# Mutating a nanobody against an SCP domain-containing protein

The target is an SCP domain-containing protein, and the sequence used here may be just one domain of it. Its binding site spans helices, strands and loops, mixing aromatic side chains with polar groups and exposed backbone.

Target sequence: MLALVNQERSKVGCSPLTTSAPLTSLAQNFSEDMAARGFFDHTDPDGDTPWDRAAQAGVQGLAAENIARGQADAQAVMDGWMNSEGHRANILNCDYKTIGIGVHEGSGGPWWTQNFGF

Starting nanobody: EVQLVESGGGVVQPGRSLRLSCAASGFTFSDYWMHWVRQAPGKGLEWIGNINYKGITSYNPSLKSLVTISRDDSTNTLYLQMNSLRAEDTAIYYCARQGPIGGGGLSIFDAFDYWGKGTLVTVSS

Structure prediction before any mutation:
Amino acid sequence: MLALVNQERSKVGCSPLTTSAPLTSLAQNFSEDMAARGFFDHTDPDGDTPWDRAAQAGVQGLAAENIARGQADAQAVMDGWMNSEGHRANILNCDYKTIGIGVHEGSGGPWWTQNFGF
Amino acid sequence: EVQLVESGGGVVQPGRSLRLSCAASGFTFSDYWMHWVRQAPGKGLEWIGNINYKGITSYNPSLKSLVTISRDDSTNTLYLQMNSLRAEDTAIYYCARQGPIGGGGLSIFDAFDYWGKGTLVTVSS
Repeated sequence: MLALVNQERSKVGCSPLTTSAPLTSLAQNFSEDMAARGFFDHTDPDGDTPWDRAAQAGVQGLAAENIARGQADAQAVMDGWMNSEGHRANILNCDYKTIGIGVHEGSGGPWWTQNFGF
Repeated sequence: EVQLVESGGGVVQPGRSLRLSCAASGFTFSDYWMHWVRQAPGKGLEWIGNINYKGITSYNPSLKSLVTISRDDSTNTLYLQMNSLRAEDTAIYYCARQGPIGGGGLSIFDAFDYWGKGTLVTVSS
């Protein structure tokens, strides 16, 4: 996933993203929660947005979130996101510096989350 | 009507401090996340940080040592404290209210439903 993201970013002259452990934990927990509670939305059943969840976890500088469900591998997910204007804009935003990626293979999935950081 | 009005901008010398205010009206201020954003001349928007309805803050890591965001819900006012100002901090500073979020790819700027008109800060000797 990270290599594919940085491939696309290089085509538009953006710096490569680096992995952030706090953002990775945030993304992984969210992929697991979507599967566990059976929802697919940036807002969870508690009414918490990505920024609510970041605040609860003490994560600084969350900039954006992409989610996907059902794609079997990273290439399929990237193809879908790059064909969506809003998802593509997050991937290609040169102001972002860090990324966390979460994947959960459970029922109804795979469940994919990208969290981007400033 | 929802209004956000920034004030406190002006010309300051490098190394000095400045506090900006954002007066909010037309909504229940204490229920909302509030953000500060800036735009330097000829540059794109830069997110500075936010404060939620519980007073929890988050900052752009590149700025976190230079800024402090606070809120006073009794006066419906959002604050940005800036310290050790540099010429590169010259910008128009905006406050913004976080509104409902949508689906698709979500960025923090997509979440803002109302913006102030901005206040200019010029850091110059």

None of these binders has been made or tested, so every structure and binding effect is a prediction. Residues are numbered sequentially along each chain, not by an antibody scheme.

In the starting model, the nanobody's CDR3 loop lies across target His42, Trp51 and Phe118. CDR1 meets target Trp51 and Asp52, CDR2 hydrogen-bonds to target Gln60 and Gly61, and the framework also rests on target Phe118. Each candidate is built from, and compared with, the best design so far, called the parent sequence.

## G105L and I108V

How do G105L and I108V affect recognition of the target? Predicted recognition suffers, so the parent sequence stays.

In CDR3, Gly105 hydrogen-bonds through its backbone to target His87, while binder Ile108 sits against target Trp51 and Phe118. Leucine adds bulk at the first position, and valine removes a carbon at the second. The candidate has no reliable modelled position on the target, and either mutation could be responsible.

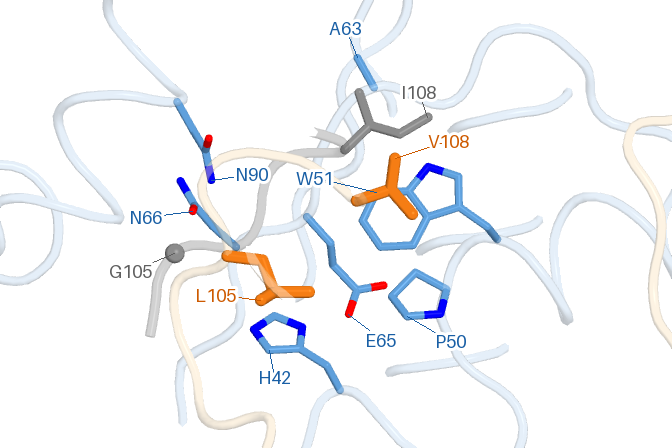
G105L and I108V, with old side chains in gray, new ones in orange, and target residues including His42, Trp51 and Ala63 in blue. The close-ups each come from a single predicted structure, whose polar contacts are dashed; the description keeps to bonds found in a majority of the models.

## Y53K

Could Y53K weaken the interaction? Unlikely; it is predicted to strengthen it, and Lys53 joins the parent sequence.

Tyr53 in CDR2 only grazes target Asp52, and the lysine makes no persistent contact in this candidate. A positive charge near an acidic residue may be favorable, but the contacts alone do not explain the gain.

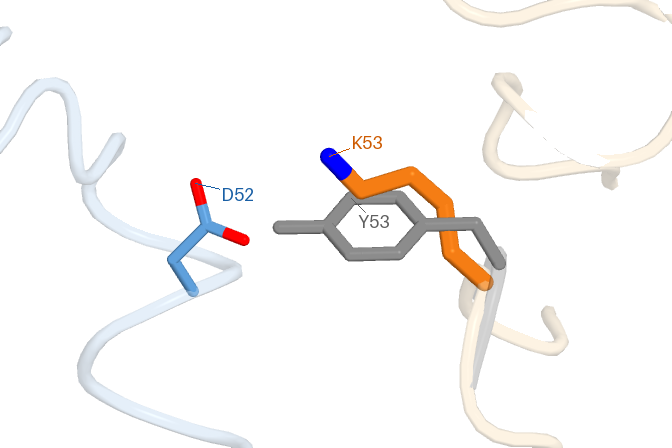
Y53K beside target Asp52.

## L106M

Does L106M compromise binding? Yes, predicted binding falls sharply, and leucine stays.

Leu106 in CDR3 nestles against target His42, Pro50 and Trp51, while its backbone hydrogen-bonds to target Glu65 and Asn90. Methionine is also hydrophobic, but it is unbranched and more flexible, and no dependable complex emerges with it. This spot may need leucine's shape as well as its greasiness.

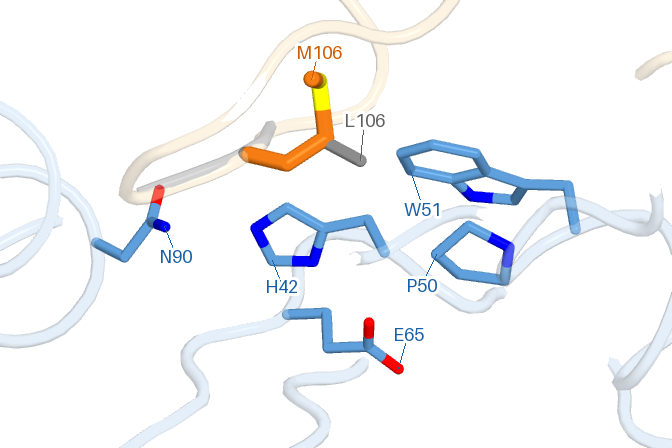
L106M among target His42, Pro50, Trp51, Glu65 and Asn90.

## Y59W and I101M

What do Y59W and I101M do to recognition? It is predicted to suffer badly, and neither is kept.

Tyr59 in CDR2 makes a backbone hydrogen bond to target Gln60, and Ile101 in CDR3 leans on target His42 and Thr49. A larger ring and a more flexible chain could each disturb the local fit, but the candidate's placement is too uncertain to tell.

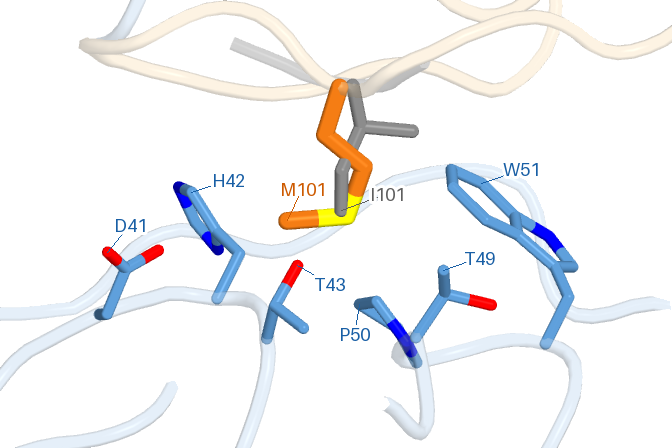
I101M near target His42, Thr49, Pro50 and Trp51.

## N52I and Y59R

Could N52I with Y59R weaken the interaction? Yes, the modelled interaction is much weaker, so both are dropped.

Both positions lie in CDR2. Binder Asn52, which just brushes target Ala55, becomes hydrophobic, while the residue bonded to target Gln60 gains a long, positive side chain. Arginine could in principle keep that backbone bond, but there is no trustworthy arrangement in which to check.

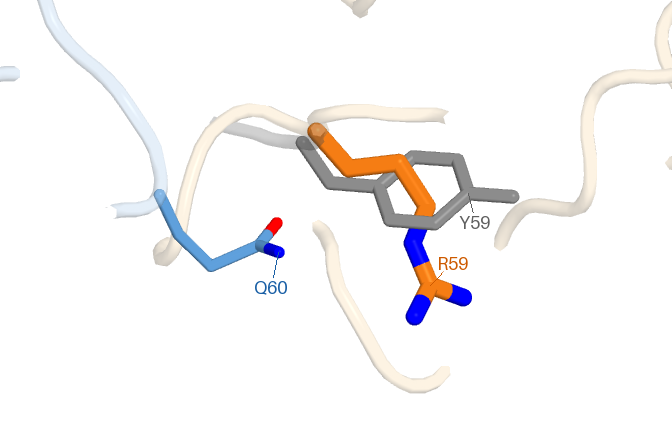
Y59R beside target Gln60.

## N52F and G104A

Do N52F and G104A compromise binding? Yes, severely in the prediction, and the parent sequence is unchanged.

Phenylalanine puts a large ring at the binder's light contact with target Ala55. Alanine adds a methyl group to CDR3 position 104, whose backbone hydrogen-bonds to target His42. Glycine allows turns that other residues resist, so the loop may be strained, though the new contacts are unresolved and the two effects cannot be separated.

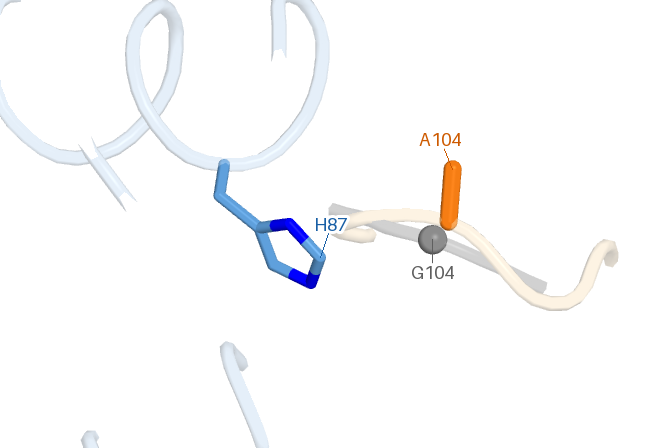
G104A with target His87.

## S58H and I108M

How does recognition respond to S58H and I108M? It is expected to deteriorate greatly, and neither carries forward.

Ser58 in CDR2 hydrogen-bonds to the backbone of target Gly61. Binder Ile108, besides touching target Trp51 and Phe118, pairs backbone to backbone with target Ala63. Histidine may be too large to replace serine's hydroxyl, and methionine lacks isoleucine's strand-favoring branch. With no clear binding geometry, both ideas remain inferences.

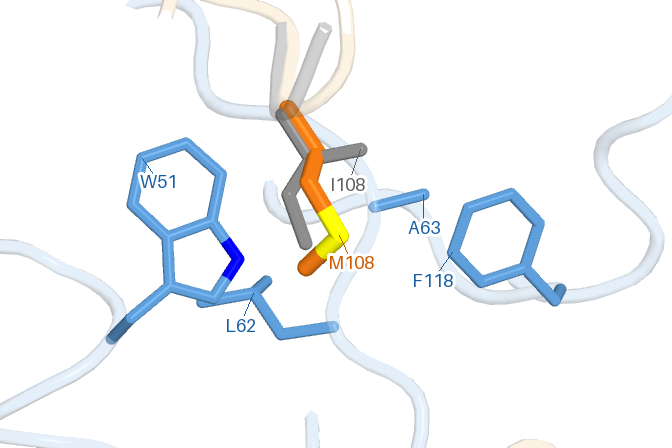
I108M among target Trp51, Leu62, Ala63 and Phe118.

## G105H

Could G105H weaken the interaction? Yes, a large loss is predicted, and glycine stays.

Binder Gly105 brings the CDR3 backbone within hydrogen-bonding reach of target His87. With histidine there, the nanobody cannot be placed with any certainty. This mutation comes alone, so the loss belongs to it, perhaps because the polar ring fits poorly or the loop loses flexibility.

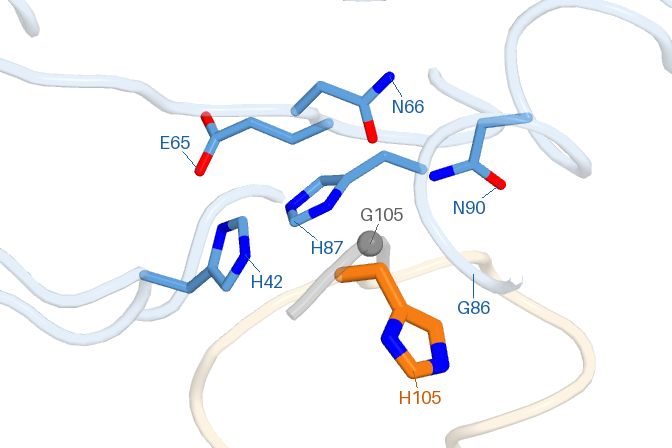
G105H near target His42, Gly86, His87 and Asn90.

## W33D and Y59N

Do W33D and Y59N compromise binding? They don't; predicted binding is far stronger, and both enter the parent sequence.

Trp33 in CDR1 lies against target Trp51 and Asp52. Aspartate gives up that packing and sits close to the like charge of target Asp52, normally a liability. Binder Asn59 keeps the backbone bond to target Gln60.

New contacts appear elsewhere: binder Ile56 meets target Ala55, and binder Ala111 meets target Trp51. Removing bulky rings may let the surfaces settle together differently, but neither mutation can be credited alone.

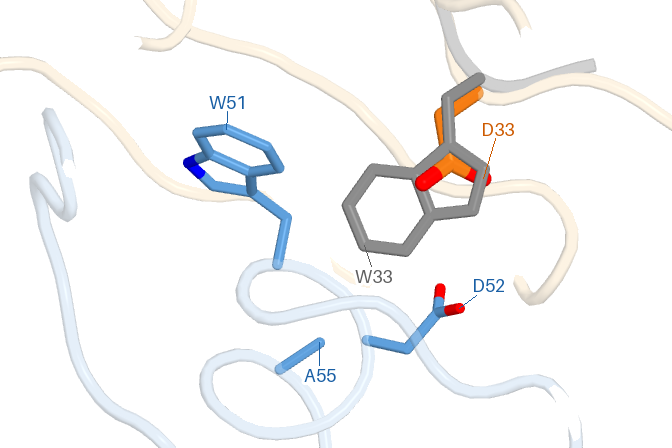
W33D beside target Trp51, Asp52 and Ala55.

## I108E

What is the effect of I108E on recognition? Computed recognition drops steeply, so isoleucine remains.

Binder Ile108 offers a hydrophobic surface to target Trp51 and Phe118. The glutamate variant yields no convincing complex, plausibly because a charged group would have to shed water to sit against those rings.

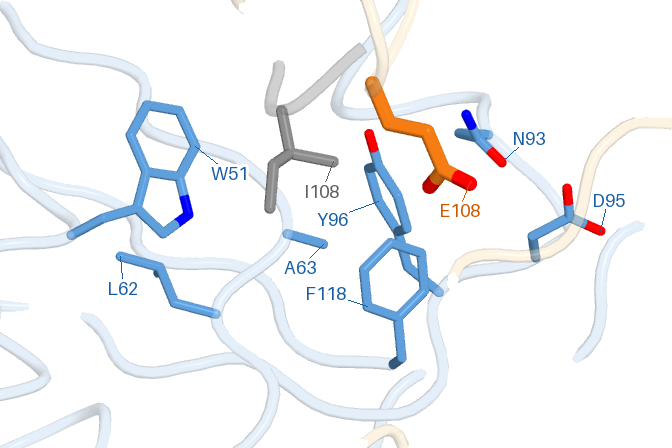
I108E laid onto the parent sequence's pose, near target Trp51, Ala63, Asp95 and Phe118.

## L106Y and I108V

Could L106Y and I108V weaken the interaction? Yes, it is predicted to be far weaker, and both are discarded.

These CDR3 residues each touch target Trp51, and their backbones pair with target Glu65 and Ala63, respectively. Tyrosine may crowd the first position while valine underfills the second. The candidate's placement is uncertain, and although I108V has appeared before, it is again not isolated.

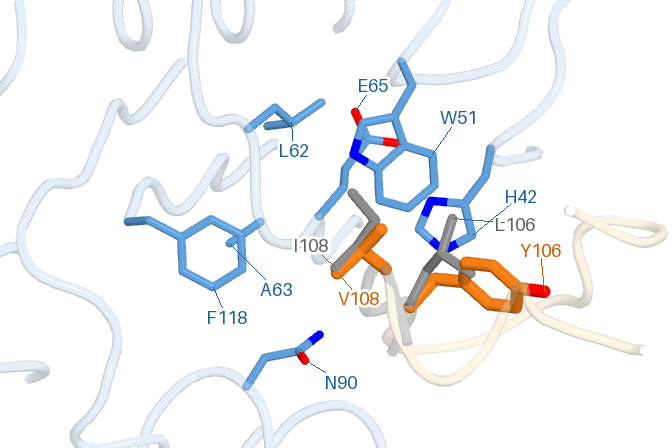
L106Y and I108V among target His42, Trp51, Ala63, Glu65 and Phe118.

## I101V and F112L

Do I101V and F112L compromise binding? No, they are predicted to strengthen it, and both join the parent sequence.

In CDR3, Val101 keeps isoleucine's contact with target Thr49 but loses the one with target His42. Binder position 112 has no lasting target contact before or after. Farther away, framework Pro61 gains a contact with target Gly61. The smaller side chains may subtly reseat the nanobody, though their separate contributions are unknown.

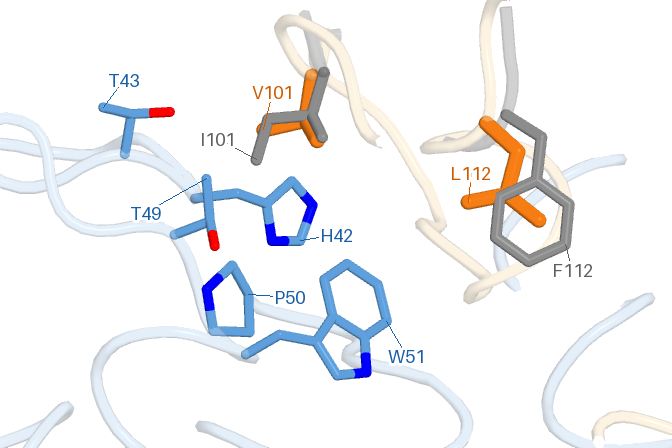
I101V and F112L with target His42, Thr49 and Trp51.

## N50D and G104F

How do N50D and G104F change recognition? It suffers heavily in the prediction, and the parent sequence stands.

Asn50 in CDR2 has no stable contact with the target, and aspartate adds a negative charge there. Phenylalanine replaces the CDR3 glycine whose backbone bonds to target His42. No reliable complex results. As with G104A, a need for glycine would fit, but a second mutation again clouds the cause.

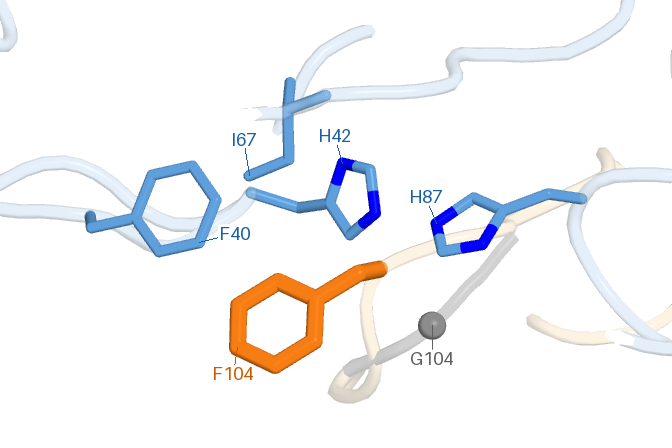
G104F near target Phe40, His42, Ile67 and His87.

## N50P and G102K

Could N50P and G102K weaken the interaction? Yes, it is expected to weaken greatly, so neither is retained.

Binder position 50 still makes no regular contact, and position 102 in CDR3 still only skims target His42. However, binder Thr57, Ser58 and Asn59 lose their hydrogen bonds to target Gln60 and Gly61, while framework Pro61 gains a contact with target Gln60. Proline restricts the backbone and may distort CDR2, although the lysine could also contribute.

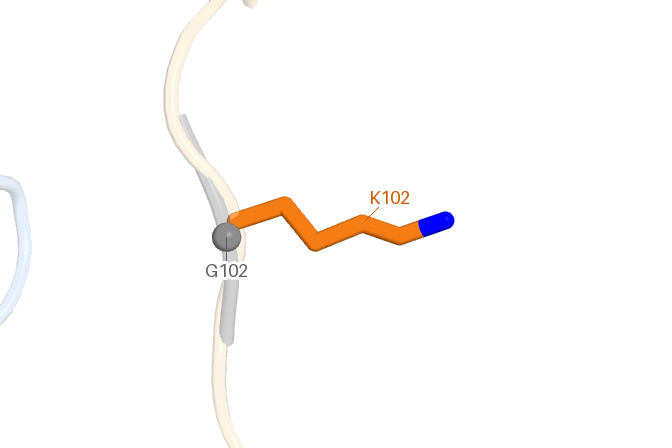
G102K, with no target residue close enough to be drawn.

## I56Y and G105Y

Do I56Y and G105Y compromise binding? Yes, predicted binding is weaker, and both are left behind.

Tyr56 in CDR2 keeps the contact with target Ala55 and also reaches target Gln56. Tyr105 in CDR3 rests on target Gly86 and His87, and its backbone bond switches from target His87 to His42. Binder Asn52 gains hydrogen bonds to target Asp52 and Gln56, and binder Ser58 meets target Ala55.

Against this, binder Thr57 loses its backbone bond to target Gln60. That loss may matter, but the contacts do not fully explain the result: a busier interface need not be a better one.

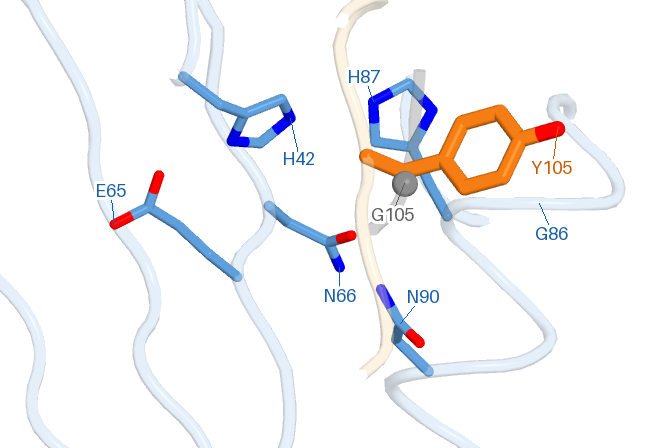
G105Y among target His42, Gly86, His87 and Asn90.

## Q98N

What does Q98N do to recognition? Predicted recognition is far poorer, and glutamine stays.

Gln98 in CDR3 hydrogen-bonds to target Thr49. Asparagine carries the same amide on a chain one carbon shorter and loses that contact, probably for lack of reach. Framework Ser62 also loses its bond to the backbone of target Phe118, suggesting that the effect spreads across the interface.

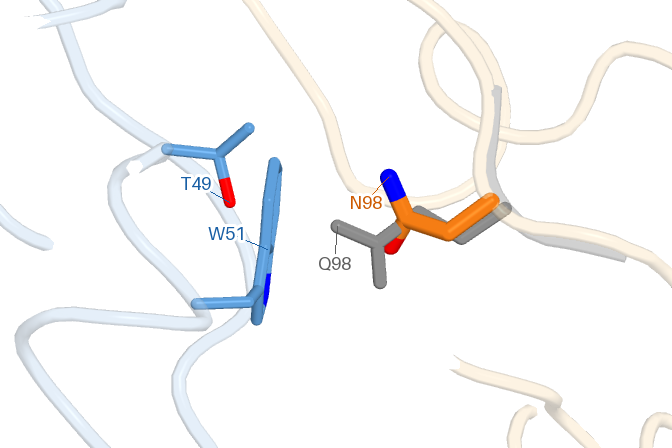
Q98N near target Thr49 and Trp51.

## W33D, Y53K, Y59N, I101V and F112L together

The best design carries these five mutations and is predicted to bind far better than the start, with a confidently modelled interface. In this complex, binder Lys53 forms a salt bridge with target Asp52, which may offset the nearby negative charge of binder Asp33.

Final nanobody: EVQLVESGGGVVQPGRSLRLSCAASGFTFSDYDMHWVRQAPGKGLEWIGNINKKGITSNNPSLKSLVTISRDDSTNTLYLQMNSLRAEDTAIYYCARQGPVGGGGLSIFDALDYWGKGTLVTVSS

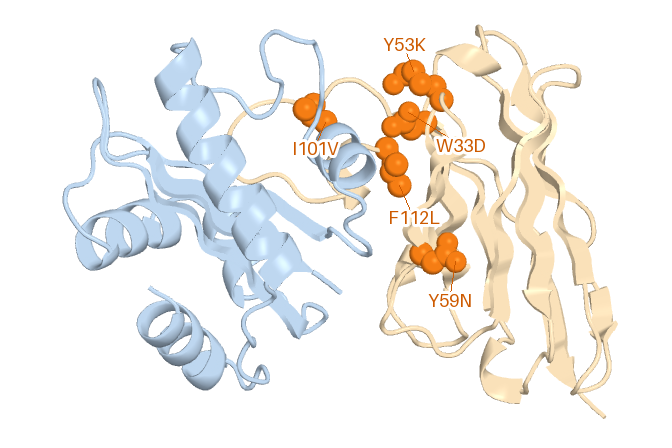
The final complex, with the target in pale blue, the binder in pale orange, and side chains that differ from the start as orange spheres.

## What this target wants from a binder

The predictions favor branched hydrophobic residues in CDR3: Leu106 against target His42, Pro50 and Trp51, and Ile108 against target Trp51 and Phe118, each secured by backbone hydrogen bonds. They also favor glycine at binder position 105 and probably 104, with Gln98 long enough to reach target Thr49.

On the other side, the favored design keeps binder Thr57, Ser58 and Asn59 bonded to target Gln60 and Gly61, and framework Trp47, Asn60, Pro61 and Ser62 gathered around target Phe118. Lysine suits binder position 53. Smaller residues are favored at binder positions 33 and 59, and at 101 and 112, though that evidence comes only in pairs.

The predictions argue against a negative charge at binder position 108, bulk on the two glycines, and changes that break the CDR2 hydrogen bonds. Even conservative swaps deserve caution, since L106M and Q98N each bring a large predicted loss.